# Editing an antibody Fv against a PRC-barrel domain protein

The target is a PRC-barrel domain protein from Methanobacteriales.

Target sequence: MRVVEEIIGKEVLDDSATVIGKVKDVEIDIETNTVDALILGKGSISEGLGLSKNETIVPYEMVDKIGDKILLKGTLK

Starting Fv: VH: QVQLVQSGAEVKKPGASVKVSCKAFGYTFTDHDIHWVRQAPGQGLEWVGWILIDVGKTNYAQKFQGRVTMTRDTSISTAYMELSRLRSDDTAVYYCARNLSGSSTIDIWGQGTMVTVSS VL: DIQMTQSPSSVSASVGDRVTIACRASESIGGDLNWYQQRPGKAPQLLIYAASTLQSGVPSRFSGSGSGTDFTLTINSLQPEDFATYYCQQDFITPFTFGGGTKLEIK

Backbone model:
Amino acid sequence: MRVVEEIIGKEVLDDSATVIGKVKDVEIDIETNTVDALILGKGSISEGLGLSKNETIVPYEMVDKIGDKILLKGTLK
Amino acid sequence: QVQLVQSGAEVKKPGASVKVSCKAFGYTFTDHDIHWVRQAPGQGLEWVGWILIDVGKTNYAQKFQGRVTMTRDTSISTAYMELSRLRSDDTAVYYCARNLSGSSTIDIWGQGTMVTVSS
Amino acid sequence: DIQMTQSPSSVSASVGDRVTIACRASESIGGDLNWYQQRPGKAPQLLIYAASTLQSGVPSRFSGSGSGTDFTLTINSLQPEDFATYYCQQDFITPFTFGGGTKLEIK
């Protein structure tokens, strides 16, 4: 699986089919070679300035399914 | 070649229910989702809700909560919208529409189904 | 819910004119703004998505701009086939609400 092709830019939805954001980056743990989290943006304004204050961090264990969109097992607080 | 074909016009009395079908052609049905959007005569567009085709989960606009049910049958590439307890202000053209894969952007619309609710 | 306000509600113009249509969101939607064209008696068609990206097959006389809350659709050098109603829609968060529409009429 290639992260840019299969994950980056995909919309992320909670278990009520509510849009949470789009994947802009992936956090990995180099020590374990595992994906720790998806980093979501809720739009492009902060991203366009190079500063990100509206990032949402989704633990990778919350991912239920990766298809055309990424579905979470539940809601984020 | 990509196409959504909806069921024919319906005339209903207040209090009844209507179920509109939307059959997909020319693409992998489970790679895209289906929105339902309505338009009362002479009025603008109103988003009713969507169904995530692969998993069957739905989200409805609050105004329709409790009256609308969206389903799909992936074996025949068909989505459905059922609206219950109809009233005269539900008279509208009901469109199904698909989004681009990976996003919520609607790119293809069905031809629309006129639903008329009258005494 | 995010409210989408379009202005003007209608505009009269001549073939060859330049027309702009505004769309304002009640809160920031980043760049998650779509424009649709609806000709009389027809289903809507996607013109522009992500605020400024033209859908395949859409003539280059159409352009979109904006981010945050304020967005604009521009039609340069109007053609006879451009007389239609135009809708903006945010697809940032459900429900994916539409603007009230702008009817473009021939003068």

The site combines a hydrophobic patch (L13, A17, V19, L71) with acidic residues (E11, D68) and lysines, including K22, K24, K42, K65 and K69. Heavy-chain CDR-H2 covers the patch, CDR-H3 reaches E11 and D68, and light-chain CDR-L3 lies against K42.

Antibody residues are labelled heavy-chain or light-chain, and unlabelled residues belong to the target. Numbering is sequential along each chain. All structures and binding outcomes here are computational estimates, and none has been measured. Each variant is compared with the parent sequence, the best design so far.

## Variant 1: heavy-chain H32Y + S101G

Both original residues only graze D68. The edits are predicted to leave stability essentially unchanged, so the parent sequence stays.

The tyrosine makes no lasting contact, and the glycine still grazes D68. Heavy-chain G102 loses its hydrogen bond to the D68 backbone, with no evident net cost.

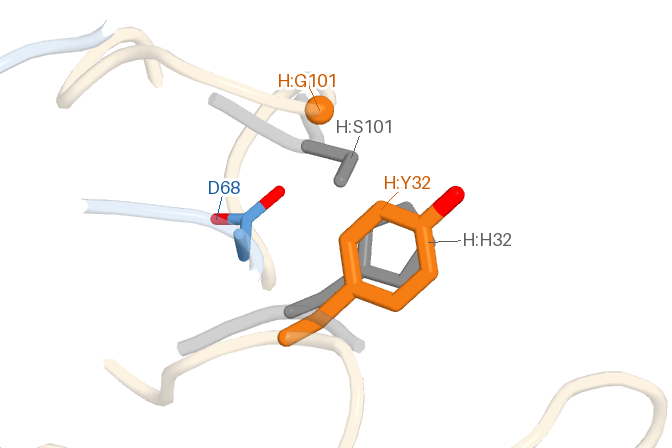
Heavy-chain H32Y + S101G near D68, with old side chains gray, new ones orange and target residues blue. In every panel, a dashed line is a polar contact in that particular model; a bond that most other predictions lack is treated as absent in the text.

## Variant 2: heavy-chain D33K + W50Y

The aspartate forms a salt bridge with K69 and lies near D68. The tryptophan packs against L13, V19 and K69 and hydrogen-bonds to the A17 backbone. This pair is predicted to destabilize the complex greatly and is discarded.

No reliable pose emerges. Lysine may be repelled by K69, and tyrosine may cover the patch less fully, but the effects cannot be separated.

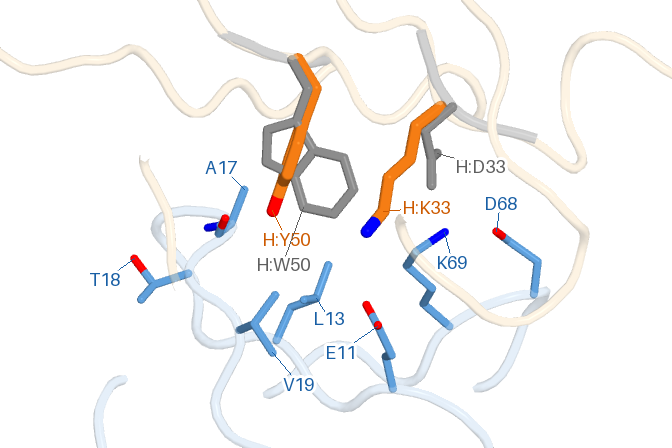
Heavy-chain D33K + W50Y laid onto the parent's pose, near L13, A17, V19, D68 and K69.

## Variant 3: heavy-chain D31K + D33T

In CDR-H1, heavy-chain D31 brushes D68, while heavy-chain D33 pairs with K69 beside the like charge of D68. The variant is predicted to stabilize the complex greatly and becomes the parent sequence.

The pose shifts. Threonine hydrogen-bonds to D68 through side chain and backbone and rests against K69, whereas the new lysine only brushes D68. Heavy-chain N99 and G102 gain hydrogen bonds to D68, heavy-chain L52 moves from L13 and A17 to K69, and heavy-chain W50 loses its bond to A17. Replacing charge repulsion with hydrogen bonding probably helps, although neither edit is tested alone.

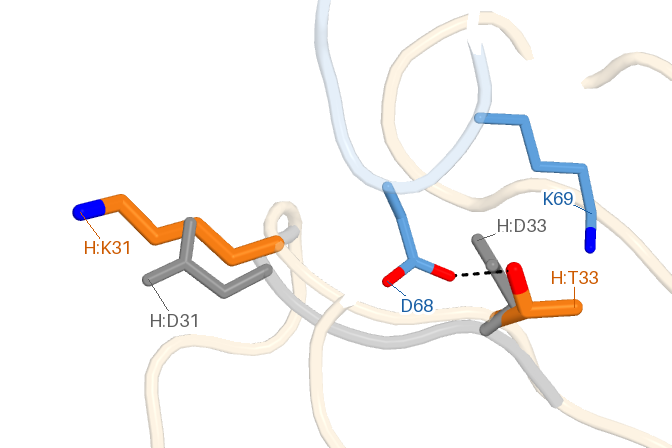
Heavy-chain D31K + D33T beside D68 and K69, with the old binder laid onto the new pose.

## Variant 4: light-chain G30L + D32E

In CDR-L1, the glycine has no steady contact and the aspartate forms a salt bridge with K22. Together the edits are predicted to destabilize the complex, and neither is kept.

Glutamate preserves the bridge, and leucine merely skims G43. These contacts do not explain the loss.

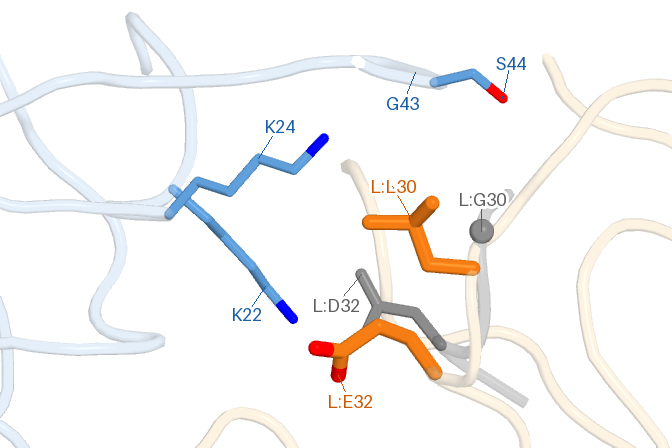
Light-chain G30L + D32E with K22, K24, G43 and S44.

## Variant 5: heavy-chain S104N + light-chain F96L

The serine lightly touches E11 and K22, and the phenylalanine grazes E11. Predicted stability is about the same, so the parent sequence is retained.

Asparagine hydrogen-bonds to E11 and K69, while leucine makes no steady contact. Light-chain D91 loses its salt bridge to K22, though hydrogen bonds appear elsewhere. Gains and losses may cancel.

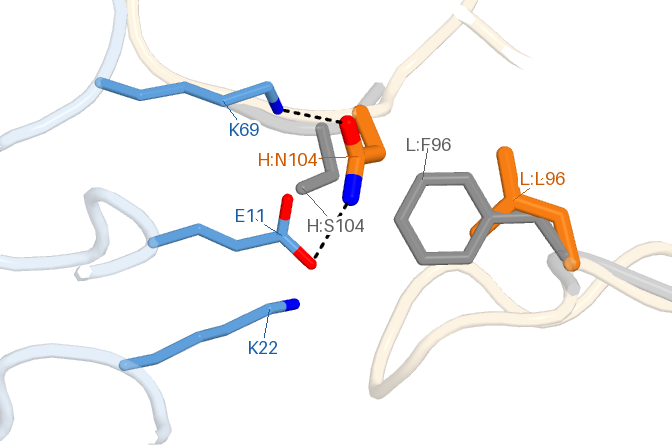
Heavy-chain S104N + light-chain F96L with E11, K22 and K69.

## Variant 6: light-chain G30D + F92L

The glycine has no lasting partner, and the phenylalanine lies against K42 and G43. These edits are predicted to stabilize the complex, and both enter the parent sequence.

The new aspartate forms a salt bridge with K24, and leucine keeps the packing on K42. Further bridges join light-chain E27 to K42 and light-chain D32 to K24, and heavy-chain W50 now packs against E11. A more acidic CDR-L1 plausibly suits these lysines, though the smaller leucine may also contribute.

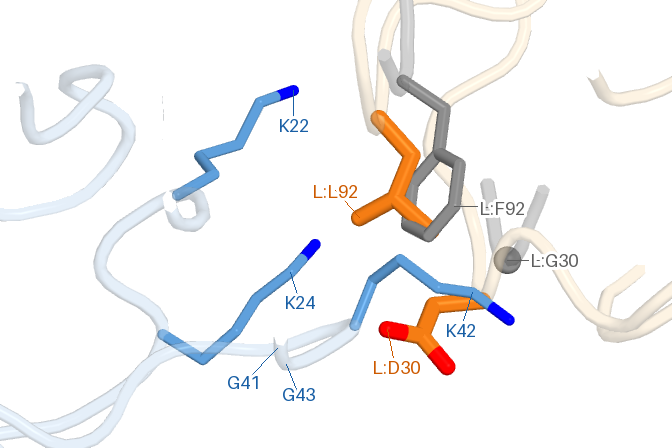
Light-chain G30D + F92L with K22, K24, K42 and G43.

## Variant 7: heavy-chain T33R + L52I

The threonine hydrogen-bonds to D68, and both original residues pack against K69. Strong destabilization is predicted, and the parent sequence stands.

The model cannot place this variant with confidence. Arginine, like lysine before it, may be too long and too positive beside K69, though the branching of isoleucine could also disturb packing.

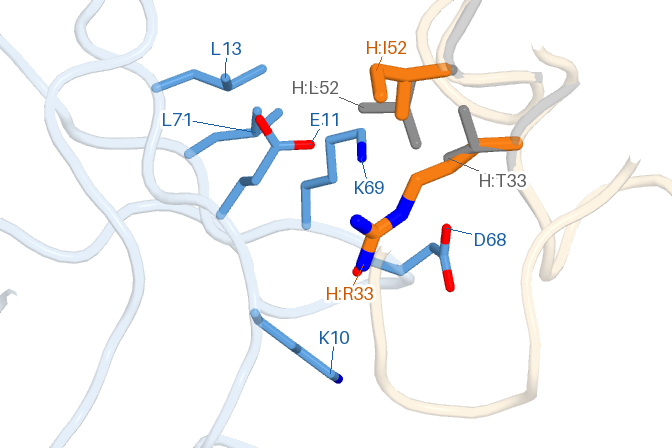
Heavy-chain T33R + L52I laid onto the parent's pose, near E11, L13, D68 and K69.

## Variant 8: heavy-chain S104D + light-chain I93S

The serine skims E11 and K22, while the isoleucine packs against K42. The pair is predicted to destabilize the complex severely and is dropped.

Aspartate gains a salt bridge to K69 but presses against the like charge of E11. The new serine loses K42, and light-chain D32 loses its bridge to K24. Repulsion and lost packing probably outweigh the added bridge.

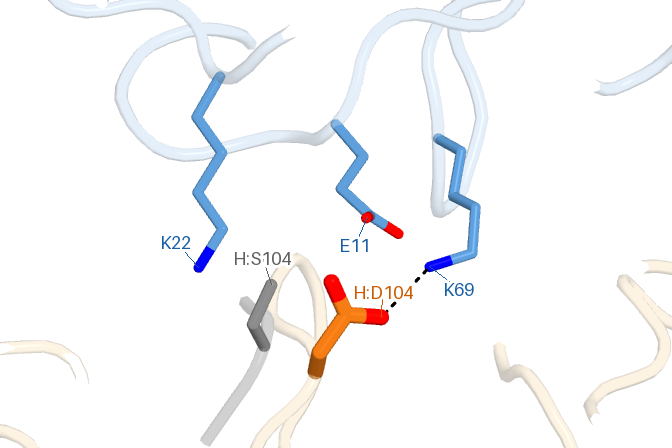
Heavy-chain S104D with E11, K22 and K69.

## Variant 9: heavy-chain N99Y + S103L

In CDR-H3, the asparagine hydrogen-bonds to D68, and the serine brushes G9 and D68. Replacing them is predicted to destabilize the complex greatly, so the parent sequence is unchanged.

Without a dependable pose, the new contacts are unknown. The larger side chains may not fit around D68.

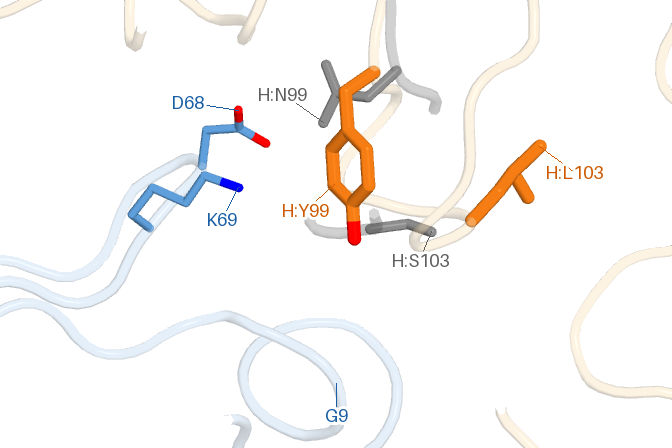
Heavy-chain N99Y + S103L with G9, D68 and K69.

## Variant 10: heavy-chain N99H + light-chain I93Q

The asparagine bonds to D68, and the isoleucine rests on K42. The prediction is a large destabilization, and the variant is set aside.

Histidine keeps a hydrogen bond to D68 and adds packing on K69, but glutamine leaves K42 and only grazes V19. Heavy-chain W50 stops packing on E11, as does light-chain D32 on K22. Looser packing is a likely cause, and either edit could contribute.

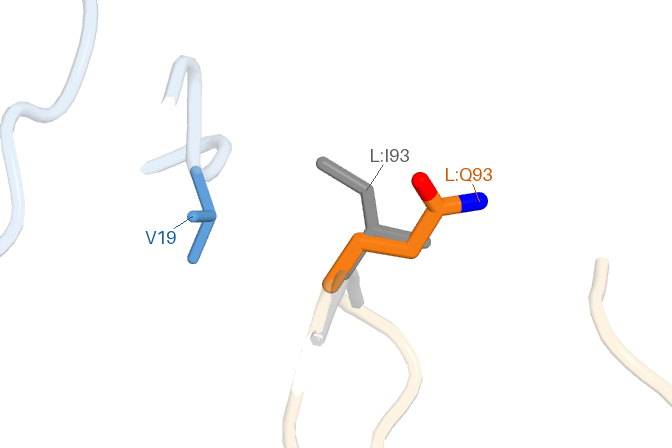
Light-chain I93Q near V19, with the old binder laid onto the new pose.

## Variant 11: heavy-chain T33D + light-chain I93S

The threonine engages D68 and K69, and the isoleucine contacts K42. This combination is predicted to destabilize the complex greatly and is not kept.

Aspartate again pairs with K69 close to D68, and serine makes no steady contact. The pose shifts, restoring the starting contacts of CDR-H2 with L13 and A17 while heavy-chain W50 loses E11. This reversal suggests that heavy-chain position 33 helps set the pose.

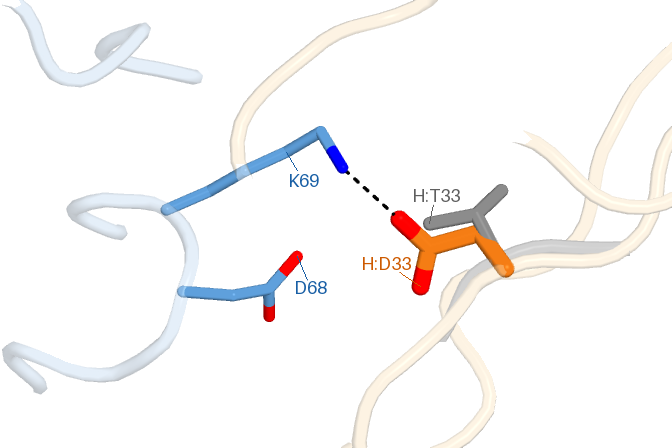
Heavy-chain T33D beside D68 and K69, with the old binder laid onto the new pose.

## Variant 12: heavy-chain T33D + G102F

Both original residues hydrogen-bond to D68, the glycine through its backbone. The edits are predicted to destabilize the complex sharply, leaving the parent sequence in place.

Aspartate bridges to K69, phenylalanine finds no lasting partner, and neither bonds to D68. CDR-H2 shifts much as in variant 11, which points to the shared aspartate as the cause of the movement. Losing glycine's flexibility may add to the cost.

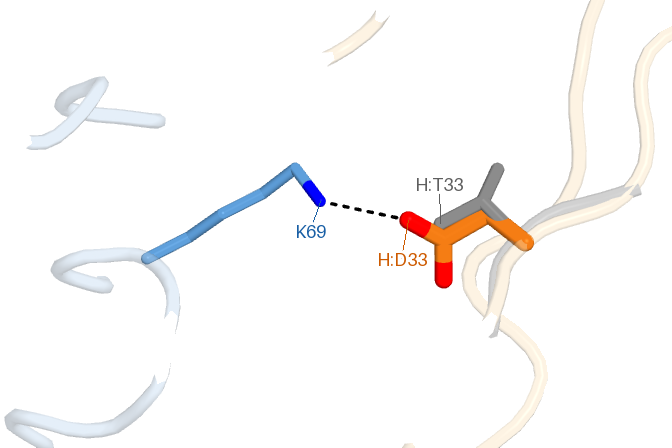
Heavy-chain T33D beside K69, with the old binder laid onto the new pose.

## Variant 13: light-chain S28F + D32E

The serine grazes K42, while the aspartate packs against K22 and bridges to K22 and K24. The variant is predicted to destabilize the complex and is discarded.

Glutamate retains only the K22 bridge, phenylalanine skims G43 and L51, and light-chain E27 loses its bridge to K42. Both variants containing this glutamate fare worse, hinting that the shorter aspartate fits better.

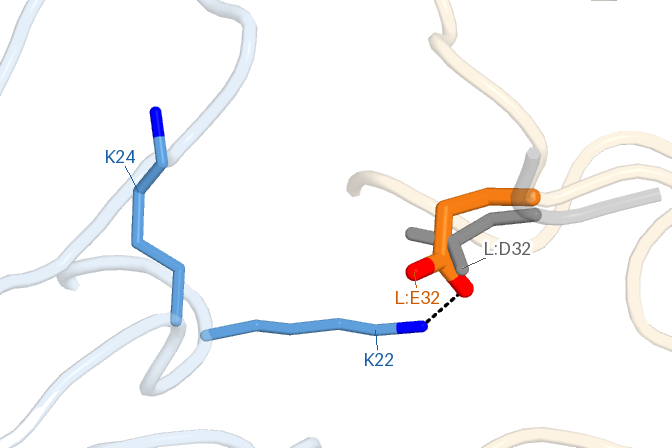
Light-chain D32E with K22 and K24.

## Variant 14: heavy-chain L100D + light-chain F96L

The original leucine brushes D68, and the phenylalanine now packs against E11. A large destabilization is predicted, so neither edit is carried forward.

Aspartate still only brushes D68, while the new leucine and heavy-chain W50 lose their contacts with E11. Light-chain F96L is tolerated in variant 5, so suspicion falls on the added negative charge, but the parent sequence and partner edit differ there.

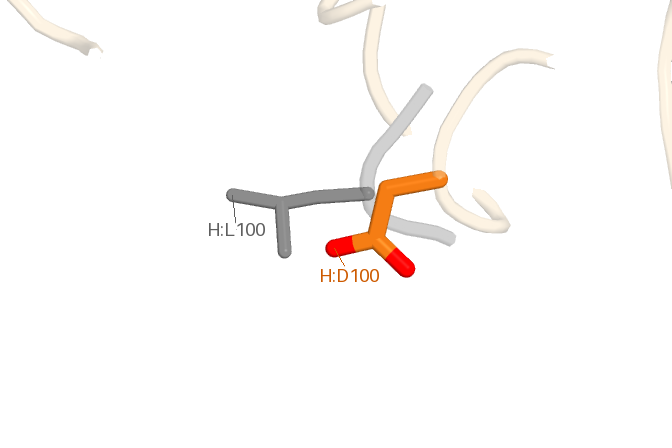
Heavy-chain L100D, with no target residue close enough to be drawn.

## Variant 15: heavy-chain L52E + V55L

In CDR-H2, the leucine lies against K69 and the valine against L71. The pair is predicted to destabilize the complex, and the parent sequence is kept.

Glutamate packs against K69 without forming a salt bridge, and the new leucine reaches K65 as well as L71. The contacts give no clear explanation, though partly burying an unpaired charge may be costly.

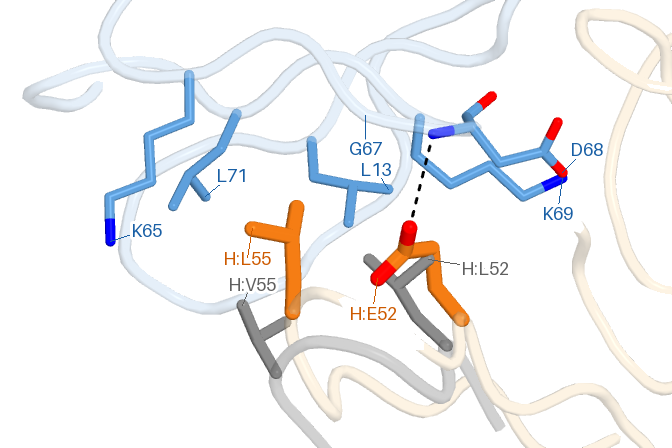
Heavy-chain L52E + V55L with L13, K65, K69 and L71.

## The resulting design

The best design is variant 6, carrying heavy-chain D31K + D33T and light-chain G30D + F92L. Relative to the start, these edits are predicted to stabilize the complex greatly, with moderate confidence in the modelled interface.

Final Fv: VH: QVQLVQSGAEVKKPGASVKVSCKAFGYTFTKHTIHWVRQAPGQGLEWVGWILIDVGKTNYAQKFQGRVTMTRDTSISTAYMELSRLRSDDTAVYYCARNLSGSSTIDIWGQGTMVTVSS VL: DIQMTQSPSSVSASVGDRVTIACRASESIDGDLNWYQQRPGKAPQLLIYAASTLQSGVPSRFSGSGSGTDFTLTINSLQPEDFATYYCQQDLITPFTFGGGTKLEIK

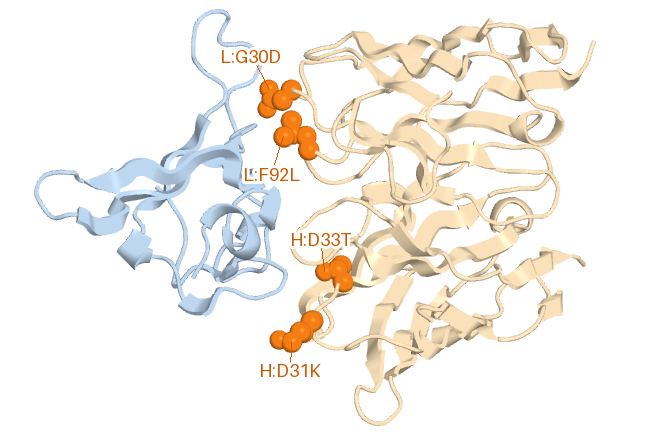
The final complex, with the target pale blue, the binder pale orange and side chains that differ from the start as orange spheres.

## What this target wants from a binder

Because every variant pairs its edits, preferences at single positions are inferences. Around D68 and K69, the predictions favor compact, neutral residues that offer hydrogen bonds: heavy-chain T33, N99 and the backbone of heavy-chain G102. Nearby, they favor a large aromatic at heavy-chain W50, spanning E11, L13, V19 and K69, with nonpolar heavy-chain L52 and V55 alongside. Heavy-chain D54 pairs with K65 but is never varied.

Facing K22, K24 and K42, the favored design presents acidic light-chain E27, D30, D32 and D91. Nonpolar light-chain L92 and I93 pack against K42, and light-chain F96 against E11.

The predictions argue against either charge at heavy-chain position 33, bulky replacements in CDR-H3, added acids near E11 or D68, a longer acid at light-chain position 32, and polar replacements for light-chain I93. An acid appears most useful where the lysine it faces has no acidic neighbor.